Nanobody variants against a Paenibacillus FeS cluster biogenesis protein

The target is an FeS cluster biogenesis domain-containing protein from Paenibacillus.

Target sequence: MQITYTEAAQTEISKVIGEHQAELKLVFDAEGCGCSVSGVPTLWVVNERHPEDLTADSEPRDTLYEKKHEVFFDDLMNIDWNPAKRAFSLTSSGQIFNNMMSLIDKRT

Starting nanobody, numbered sequentially along the chain: EVQLLESGGGEVQPGGSLRLSCAASGFTVGSRWMSWYRQAPGKQREWVSEIFPNGDTGYAESVKGRFTISRDNAKNTLYLQMSSLRAEDTAVYYCAKPSYYGPDGEADHWGQGTLVTVKP

Modelled complex:
């Protein structure tokens, strides 16, 4: 799994993270959707890595994910920020996974 | 447990000033993105201001230049300095700890609110 963050996405993520310890985690959030079939992709800020987390090949920042979620994603993806929507987008070549994606700060 | 306790509301005349306080517990105010919201009678709750961990701030257009968000990390307290108050600023003001940075800007923790009344 490979993820590219645009400059715009990095700027907005850095504002939320601040100077404290943080990891980014790409999840398929079944609880956030309220759907009968599936959730939505979401980006989390977490304090630290879980031992079972995998690391995507991502620039400029590492992105964690869980093996069970990998099936919902492509091998090559891009994360961008849309200021008009105040939302992130997760896309691949020819596919939009989420164009209204939130960053959720899960740090305690 | 996360708690947010607003204070500093009251009655003030147009053009007056108030400083609202939000005492936080269960987390460190300076490490988190924080916001103020308000709800006027008969209206939906609206976003007023925000402060990010790096110190960047944001303001709704209706309050820009009149309100200033700040924090005191030693007291674990968020502030809203309100100046040049107008009748349309009358509302219950809420301190909020958002966790969703995105299209809706929803918060997962809210204070009880403090009433600001601007009397003509």
């Amino acid at each position: 799994m490979q993820i590219t963050y645009t400059e715009a996405a990095q700027t907005e993520i850095s504002k939320v993270i601040g100077e404290h310890q943080a990891e980014l985690k790409l999840v398929f959030d079944a609880e956030g959707c309220g759907c009968s079939v599936s959730g939505v992709p979401t980006l989390w800020v977490v304090n630290e890595r879980h031992p079972e987390d995998l690391t995507a090949d991502s620039e400029p920042r590492d992105t964690l994910y869980e093996k069970k979620h990998e099936v919902f994603f492509d091998d090559l993806m891009n994360i961008d920020w849309n200021p008009a929507k105040r939302a992130f987008s997760l896309t691949s070549s020819g596919q939009i996974f989420n164009n209204m994606m939130s960053l959720i700060d899960k740090r305690t | 447990e996360v708690q947010l306790l607003e204070s500093g509301g009251g009655e003030v005349q147009p053009g007056g000033s108030l400083r609202l306080s939000c005492a936080a517990s269960g987390f460190t105010v300076g490490s988190r993105w924080m916001s103020w919201y308000r709800q006027a009678p008969g209206k939906q709750r609206e976003w007023v201001s925000e402060i990010f961990p790096n110190g960047d701030t944001g303001y709704a257009e209706s309050v820009k230049g009149r309100f200033t968000i700040s924090r005191d990390n030693a007291k674990n307290t968020l502030y809203l300095q309100m100046s040049s108050l107008r009748a349309e600023d009358t509302a219950v003001y809420y301190c909020a700890k958002p966790s969703y940075y995105g299209p809706d800007g929803e918060a997962d923790h809210w204070g009880q609110g403090t009433l600001v009344t601007v009397k003509p």

All structures and binding effects here are computed from modelled interfaces, not measured.

Design 1 makes the edit E50Y in the starting nanobody, the first template. The binder's Glu50, in CDR2, forms a salt bridge with target Arg86. Is the variant predicted to bind more strongly?

Result: No, it is predicted to bind more weakly. No reliable bound arrangement emerges, but tyrosine lacks the negative charge that pairs with arginine, a likely cause.

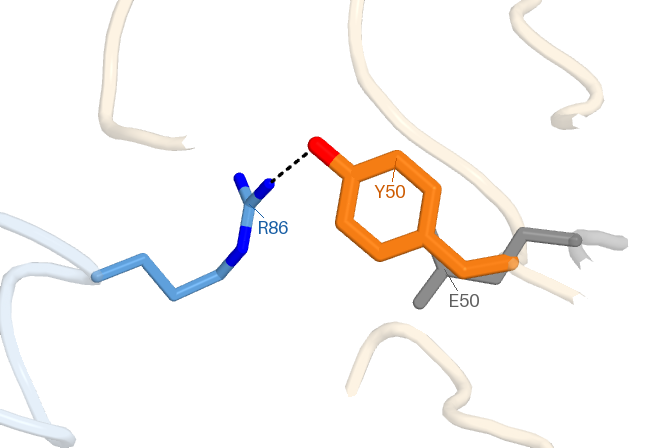
E50Y near target Arg86, with the old side chain gray, the new one orange and the target's residues blue. Each close-up shows one of several predicted models, with close polar atoms joined by dashes; the text counts only contacts that most of the models share.

Design 2 makes F52W in CDR2, where Phe52 rests against target Lys15, a helix residue. What is the expected consequence for binding?

Result: Greatly reduced predicted binding. The binder's placement becomes uncertain; the larger tryptophan ring may not fit beside the helix.

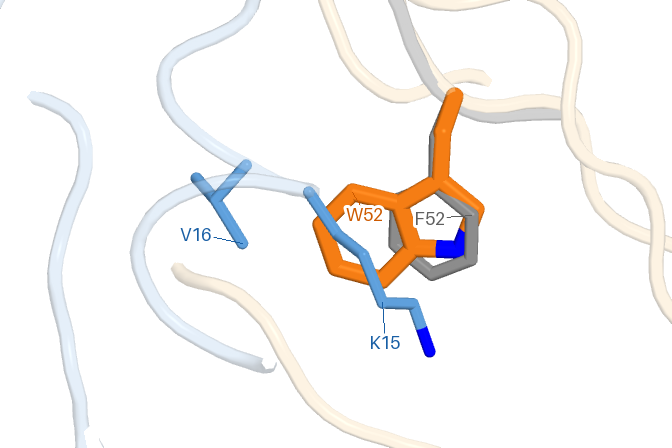
F52W, overlaid on the template's pose, with target Lys15 and Val16.

Design 3 makes G102N in CDR3, where the backbone of Gly102 hydrogen-bonds to target Arg86. Would the predictions agree that it binds better than the template?

Result: They disagree; it is predicted to bind worse. Its contacts are unresolved. Glycine allows tight spacing and unusual backbone angles, and this loop may need either.

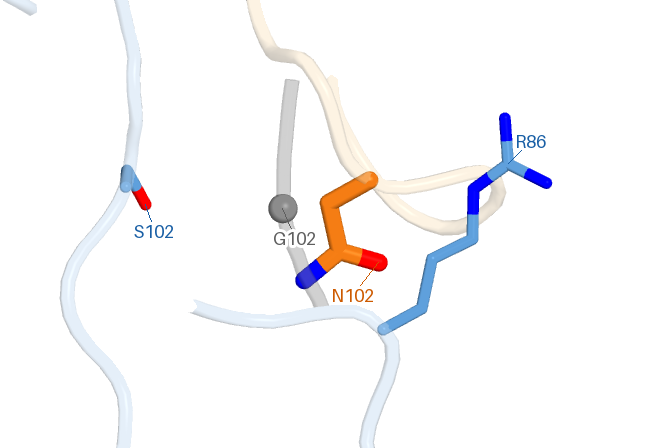
G102N with target Arg86 and Ser102.

Design 4 swaps in G102Y, putting an aromatic ring on that same glycine beside target Arg86. Would that be an upgrade?

Result: No, a predicted downgrade, with no dependable model of the complex. Both a small amide and a large ring fare poorly, suggesting that having a side chain here is the difficulty.

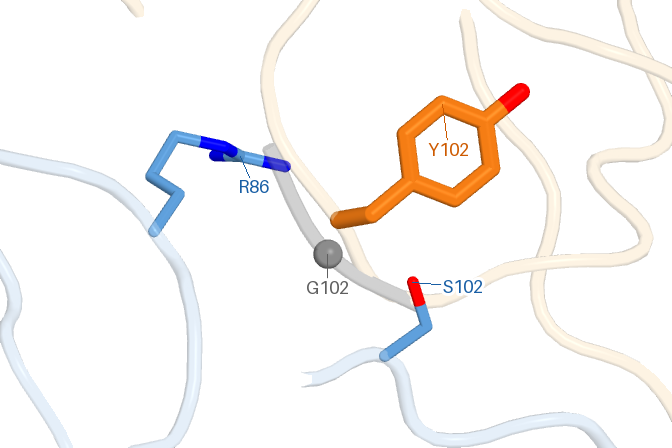
G102Y with target Arg86 and Ser102.

Design 5 makes F52I, replacing the ring that touches target Lys15 with a branched aliphatic group. Does it bind more tightly or more loosely than the template?

Result: Far more loosely, by prediction, and without a settled position. Isoleucine and tryptophan are both hydrophobic, so phenylalanine's size and flat shape probably matter too.

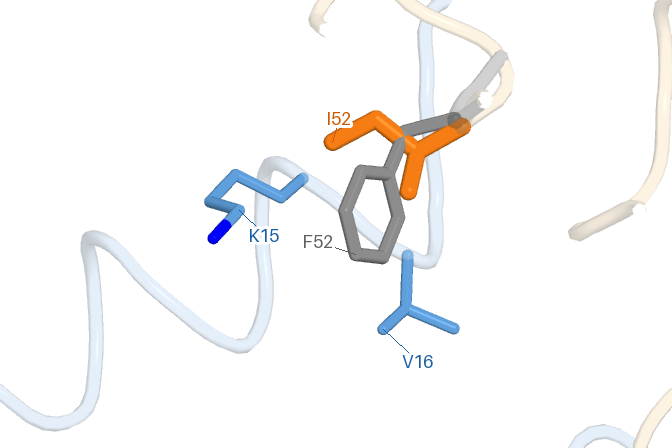
F52I, overlaid on the template's pose, with target Lys15 and Val16.

Design 6 makes P103D in CDR3, where Pro103 lies against target Ala87 and Met100. Is it predicted to bind more strongly?

Result: No, predicted binding is weaker. The new contacts are uncertain, but aspartate would bring charge to a nonpolar patch and remove proline's restraint on the loop.

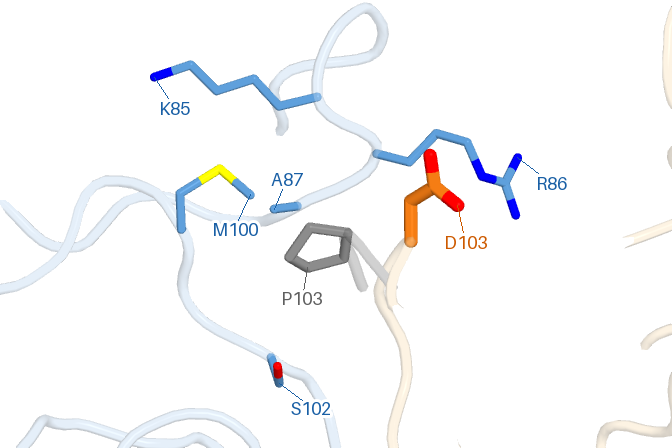
P103D with target Lys85, Arg86, Ala87, Met100 and Ser102.

Design 7 combines N54D and P103L. The binder's Asn54, in CDR2, only grazes target Lys15, while Pro103 covers target Ala87 and Met100. What happens to binding?

Result: Predicted binding falls sharply, and no convincing complex forms in the model. Losing proline's shape would fit the P103D outcome too, but neither edit can be blamed separately.

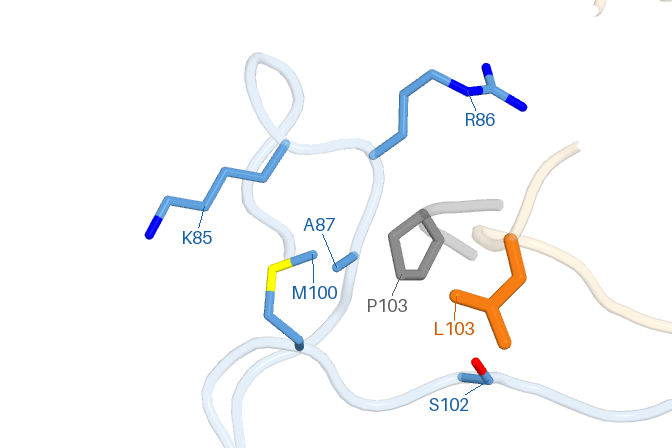
P103L with target Lys85, Arg86, Ala87, Met100 and Ser102.

Design 8 makes G102F, adding a nonpolar ring where the binder's backbone bonds to target Arg86. The claim is that it beats the template: agree or disagree?

Result: Disagree; it is predicted to bind worse. Its docking is unclear, and the outcome suggests that tyrosine's hydroxyl is not the main trouble in G102Y.

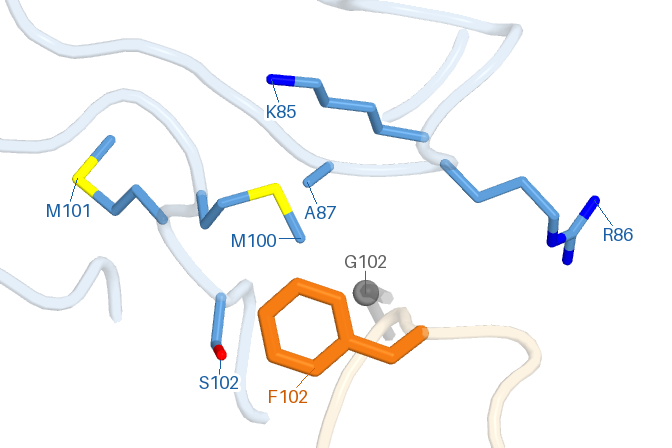
G102F with target Lys85 to Ala87 and Met100 to Ser102.

Design 9 swaps in Y100I in CDR3, where Tyr100 leans on Ile104 in a target strand. Would that be an upgrade?

Result: Yes, a predicted upgrade, and this becomes the template. The binder's Ile100 touches the same Ile104, so the contacts alone do not explain the gain. Isoleucine favors extended backbones and may suit a segment that pairs with a strand.

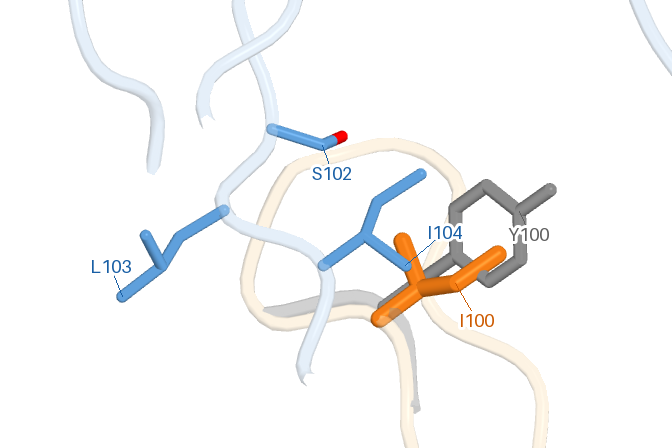
Y100I with target Ser102, Leu103 and Ile104.

Design 10 tries E50Y on the template carrying Y100I, again replacing the salt-bridge partner of target Arg86. Is binding tighter or looser?

Result: Much looser, as predicted, and the binder cannot be placed with confidence. A loss in both backgrounds supports the inference that the charge pair matters.

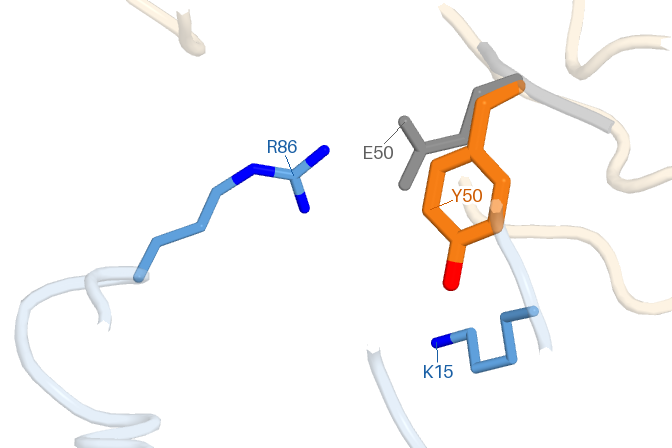
E50Y, overlaid on the template's pose, with target Lys15 and Arg86.

Design 11 makes F52Y, adding a hydroxyl to the ring against target Lys15. Is it predicted to bind more strongly?

Result: No, it is predicted to bind more weakly. Tyr52 still meets Lys15, leaving no obvious explanation in the contacts. The hydroxyl may be costly to accommodate in a site that suits a plain phenyl ring.

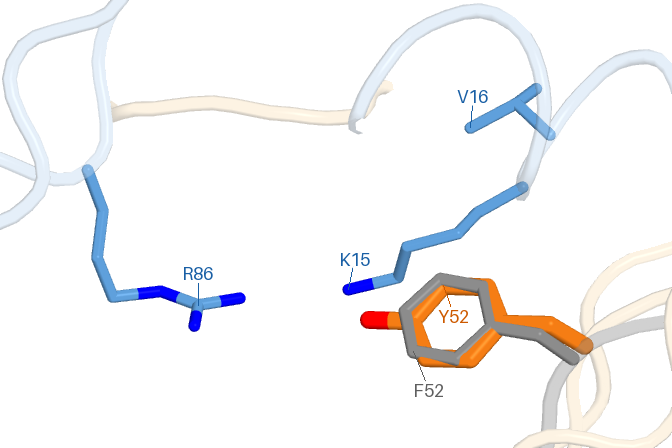
F52Y with target Lys15, Val16 and Arg86.

Design 12 makes P53A in CDR2, where the template's Pro53 only brushes target Lys15, Val16 and Gly18. What is the consequence for binding?

Result: Enhanced predicted binding, so P53A joins Y100I in the template. Ala53 forms a backbone-to-backbone hydrogen bond with target Lys15. Elsewhere, binder Trp33 settles against target Val16, while binder Arg32 loses its salt bridge to target Asp105. Alanine has the backbone NH that proline lacks and more freedom to adjust, either of which may enable the new bond.

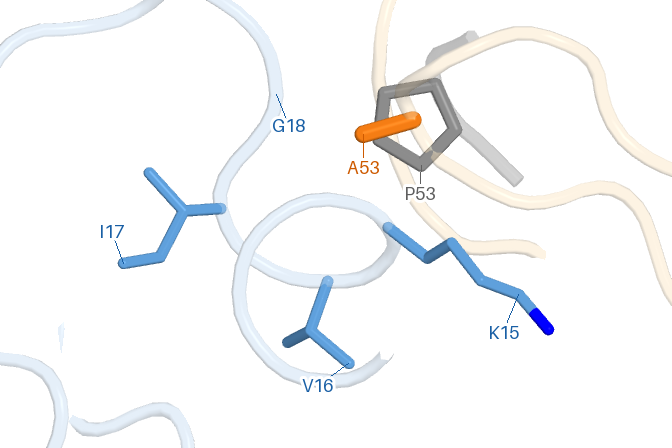
P53A with target Lys15, Val16, Ile17 and Gly18.

Design 13 combines W33Y in CDR1 with S99D in CDR3. Trp33 contacts target Val16, and Ser99 shares a backbone hydrogen bond with target Asp105. Would you agree that the pair improves on the template?

Result: Agree; it is predicted to bind better, and both edits are kept. Tyr33 only skims target Arg86, and Asp99 retains the backbone bond. Binder Arg32 now lies against target Asp105, regains that salt bridge and hydrogen-bonds to the backbone of target Arg107. This may explain the gain, though neither edit can take the credit alone.

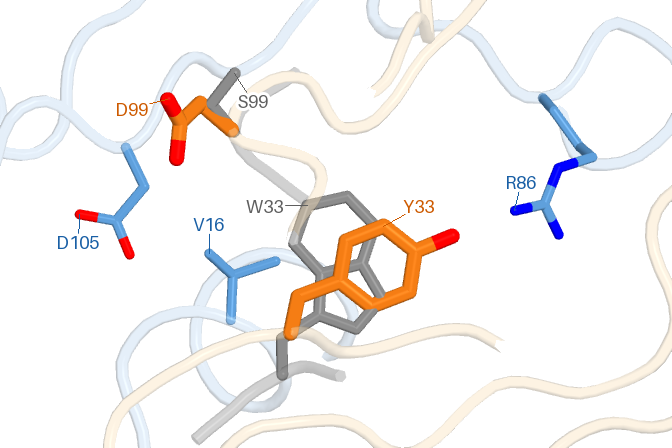
W33Y and S99D with target Val16, Arg86 and Asp105.

Design 14 swaps G102F into this template, where Gly102 has only faint contact with target Arg86 and Ser102. Would that be an upgrade?

Result: No, a large predicted downgrade. Phe102 presses against target Trp81, Arg86 and Phe88, but binder Tyr101 loses its packing with target Glu12, as does binder Pro103 with target Ala87. The ring seems to gain contacts by disturbing its neighbors.

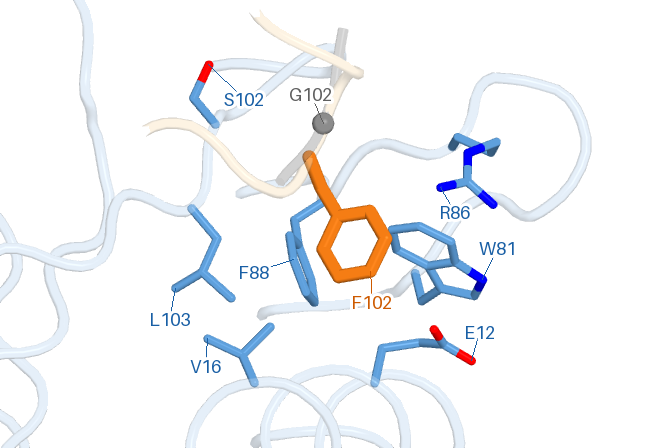
G102F with target residues including Glu12, Trp81, Arg86 and Phe88.

Design 15 makes P98F in CDR3, where Pro98 has no consistent contact with the target. Does it bind more tightly or more loosely than the template?

Result: More tightly, by prediction, and P98F is carried forward. Phe98 makes no lasting contact either, and packing is lost between binder Ser31 and target His20 and between binder Phe52 and target Val16. The contacts do not explain the gain; an effect on loop shape is possible.

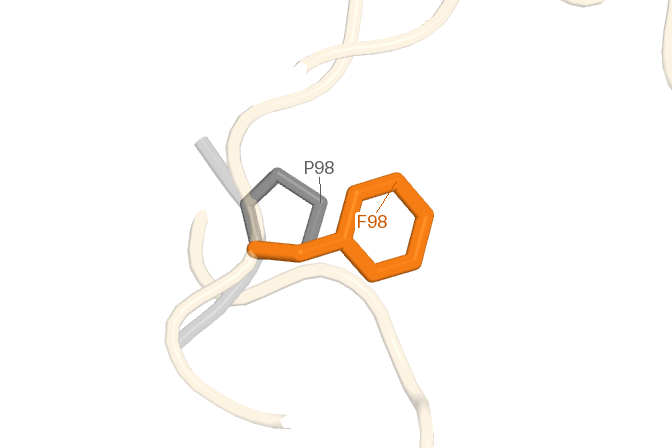
P98F, with no target residue near enough to draw.

Design 16 makes N54H. The template's Asn54 now rests on target Lys15 and shares a backbone hydrogen bond with it. Is the variant predicted to bind more strongly?

Result: No, predicted binding is weaker, and the template stands. His54 keeps both interactions, but binder Tyr101 loses its packing with target Glu12. The bulkier ring may shift the binder against the helix.

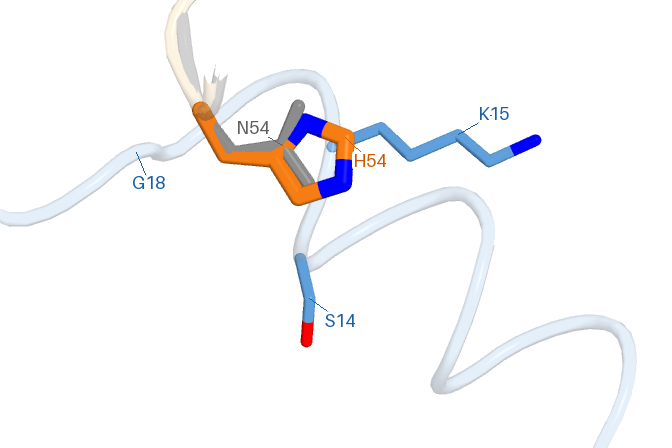
N54H with target Ser14, Lys15 and Gly18.

The best overall is design 15, carrying W33Y, P53A, P98F, S99D and Y100I. It is predicted to bind far better than the start, and its interface is modelled with confidence.

Final sequence: EVQLLESGGGEVQPGGSLRLSCAASGFTVGSRYMSWYRQAPGKQREWVSEIFANGDTGYAESVKGRFTISRDNAKNTLYLQMSSLRAEDTAVYYCAKFDIYGPDGEADHWGQGTLVTVKP

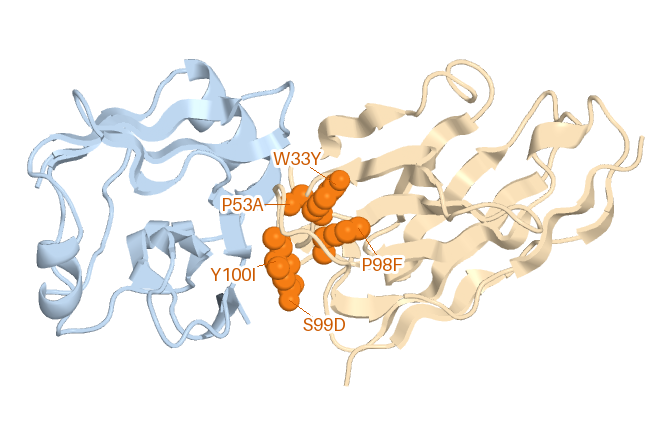
The final complex, with the target pale blue, the binder pale orange and side chains that differ from the start as orange spheres.

For this target, the predictions favor a CDR3 whose backbone at positions 99 and 101 pairs with target Asp105 and Leu103. Between them, isoleucine at 100 suits target Ile104 better than tyrosine does. Binder Tyr101, never varied, hydrogen-bonds to target Glu12 and nestles among target Val16, Trp81 and Phe88. Glycine is preferred at binder position 102, and proline at 103 against target Ala87 and Met100.

In CDR2, they favor an acidic residue at 50 for target Arg86, phenylalanine at 52 against target Lys15, and alanine at 53 and asparagine at 54, both bonding to that lysine's backbone. Binder Arg32 adds a salt bridge to target Asp105. Tyr33 and Asp99 are supported only as a pair, and Phe98 appears to help indirectly. The predictions disfavor tyrosine at 50, reshaping the ring at 52, histidine at 54, added bulk at 102 and negative charge at 103.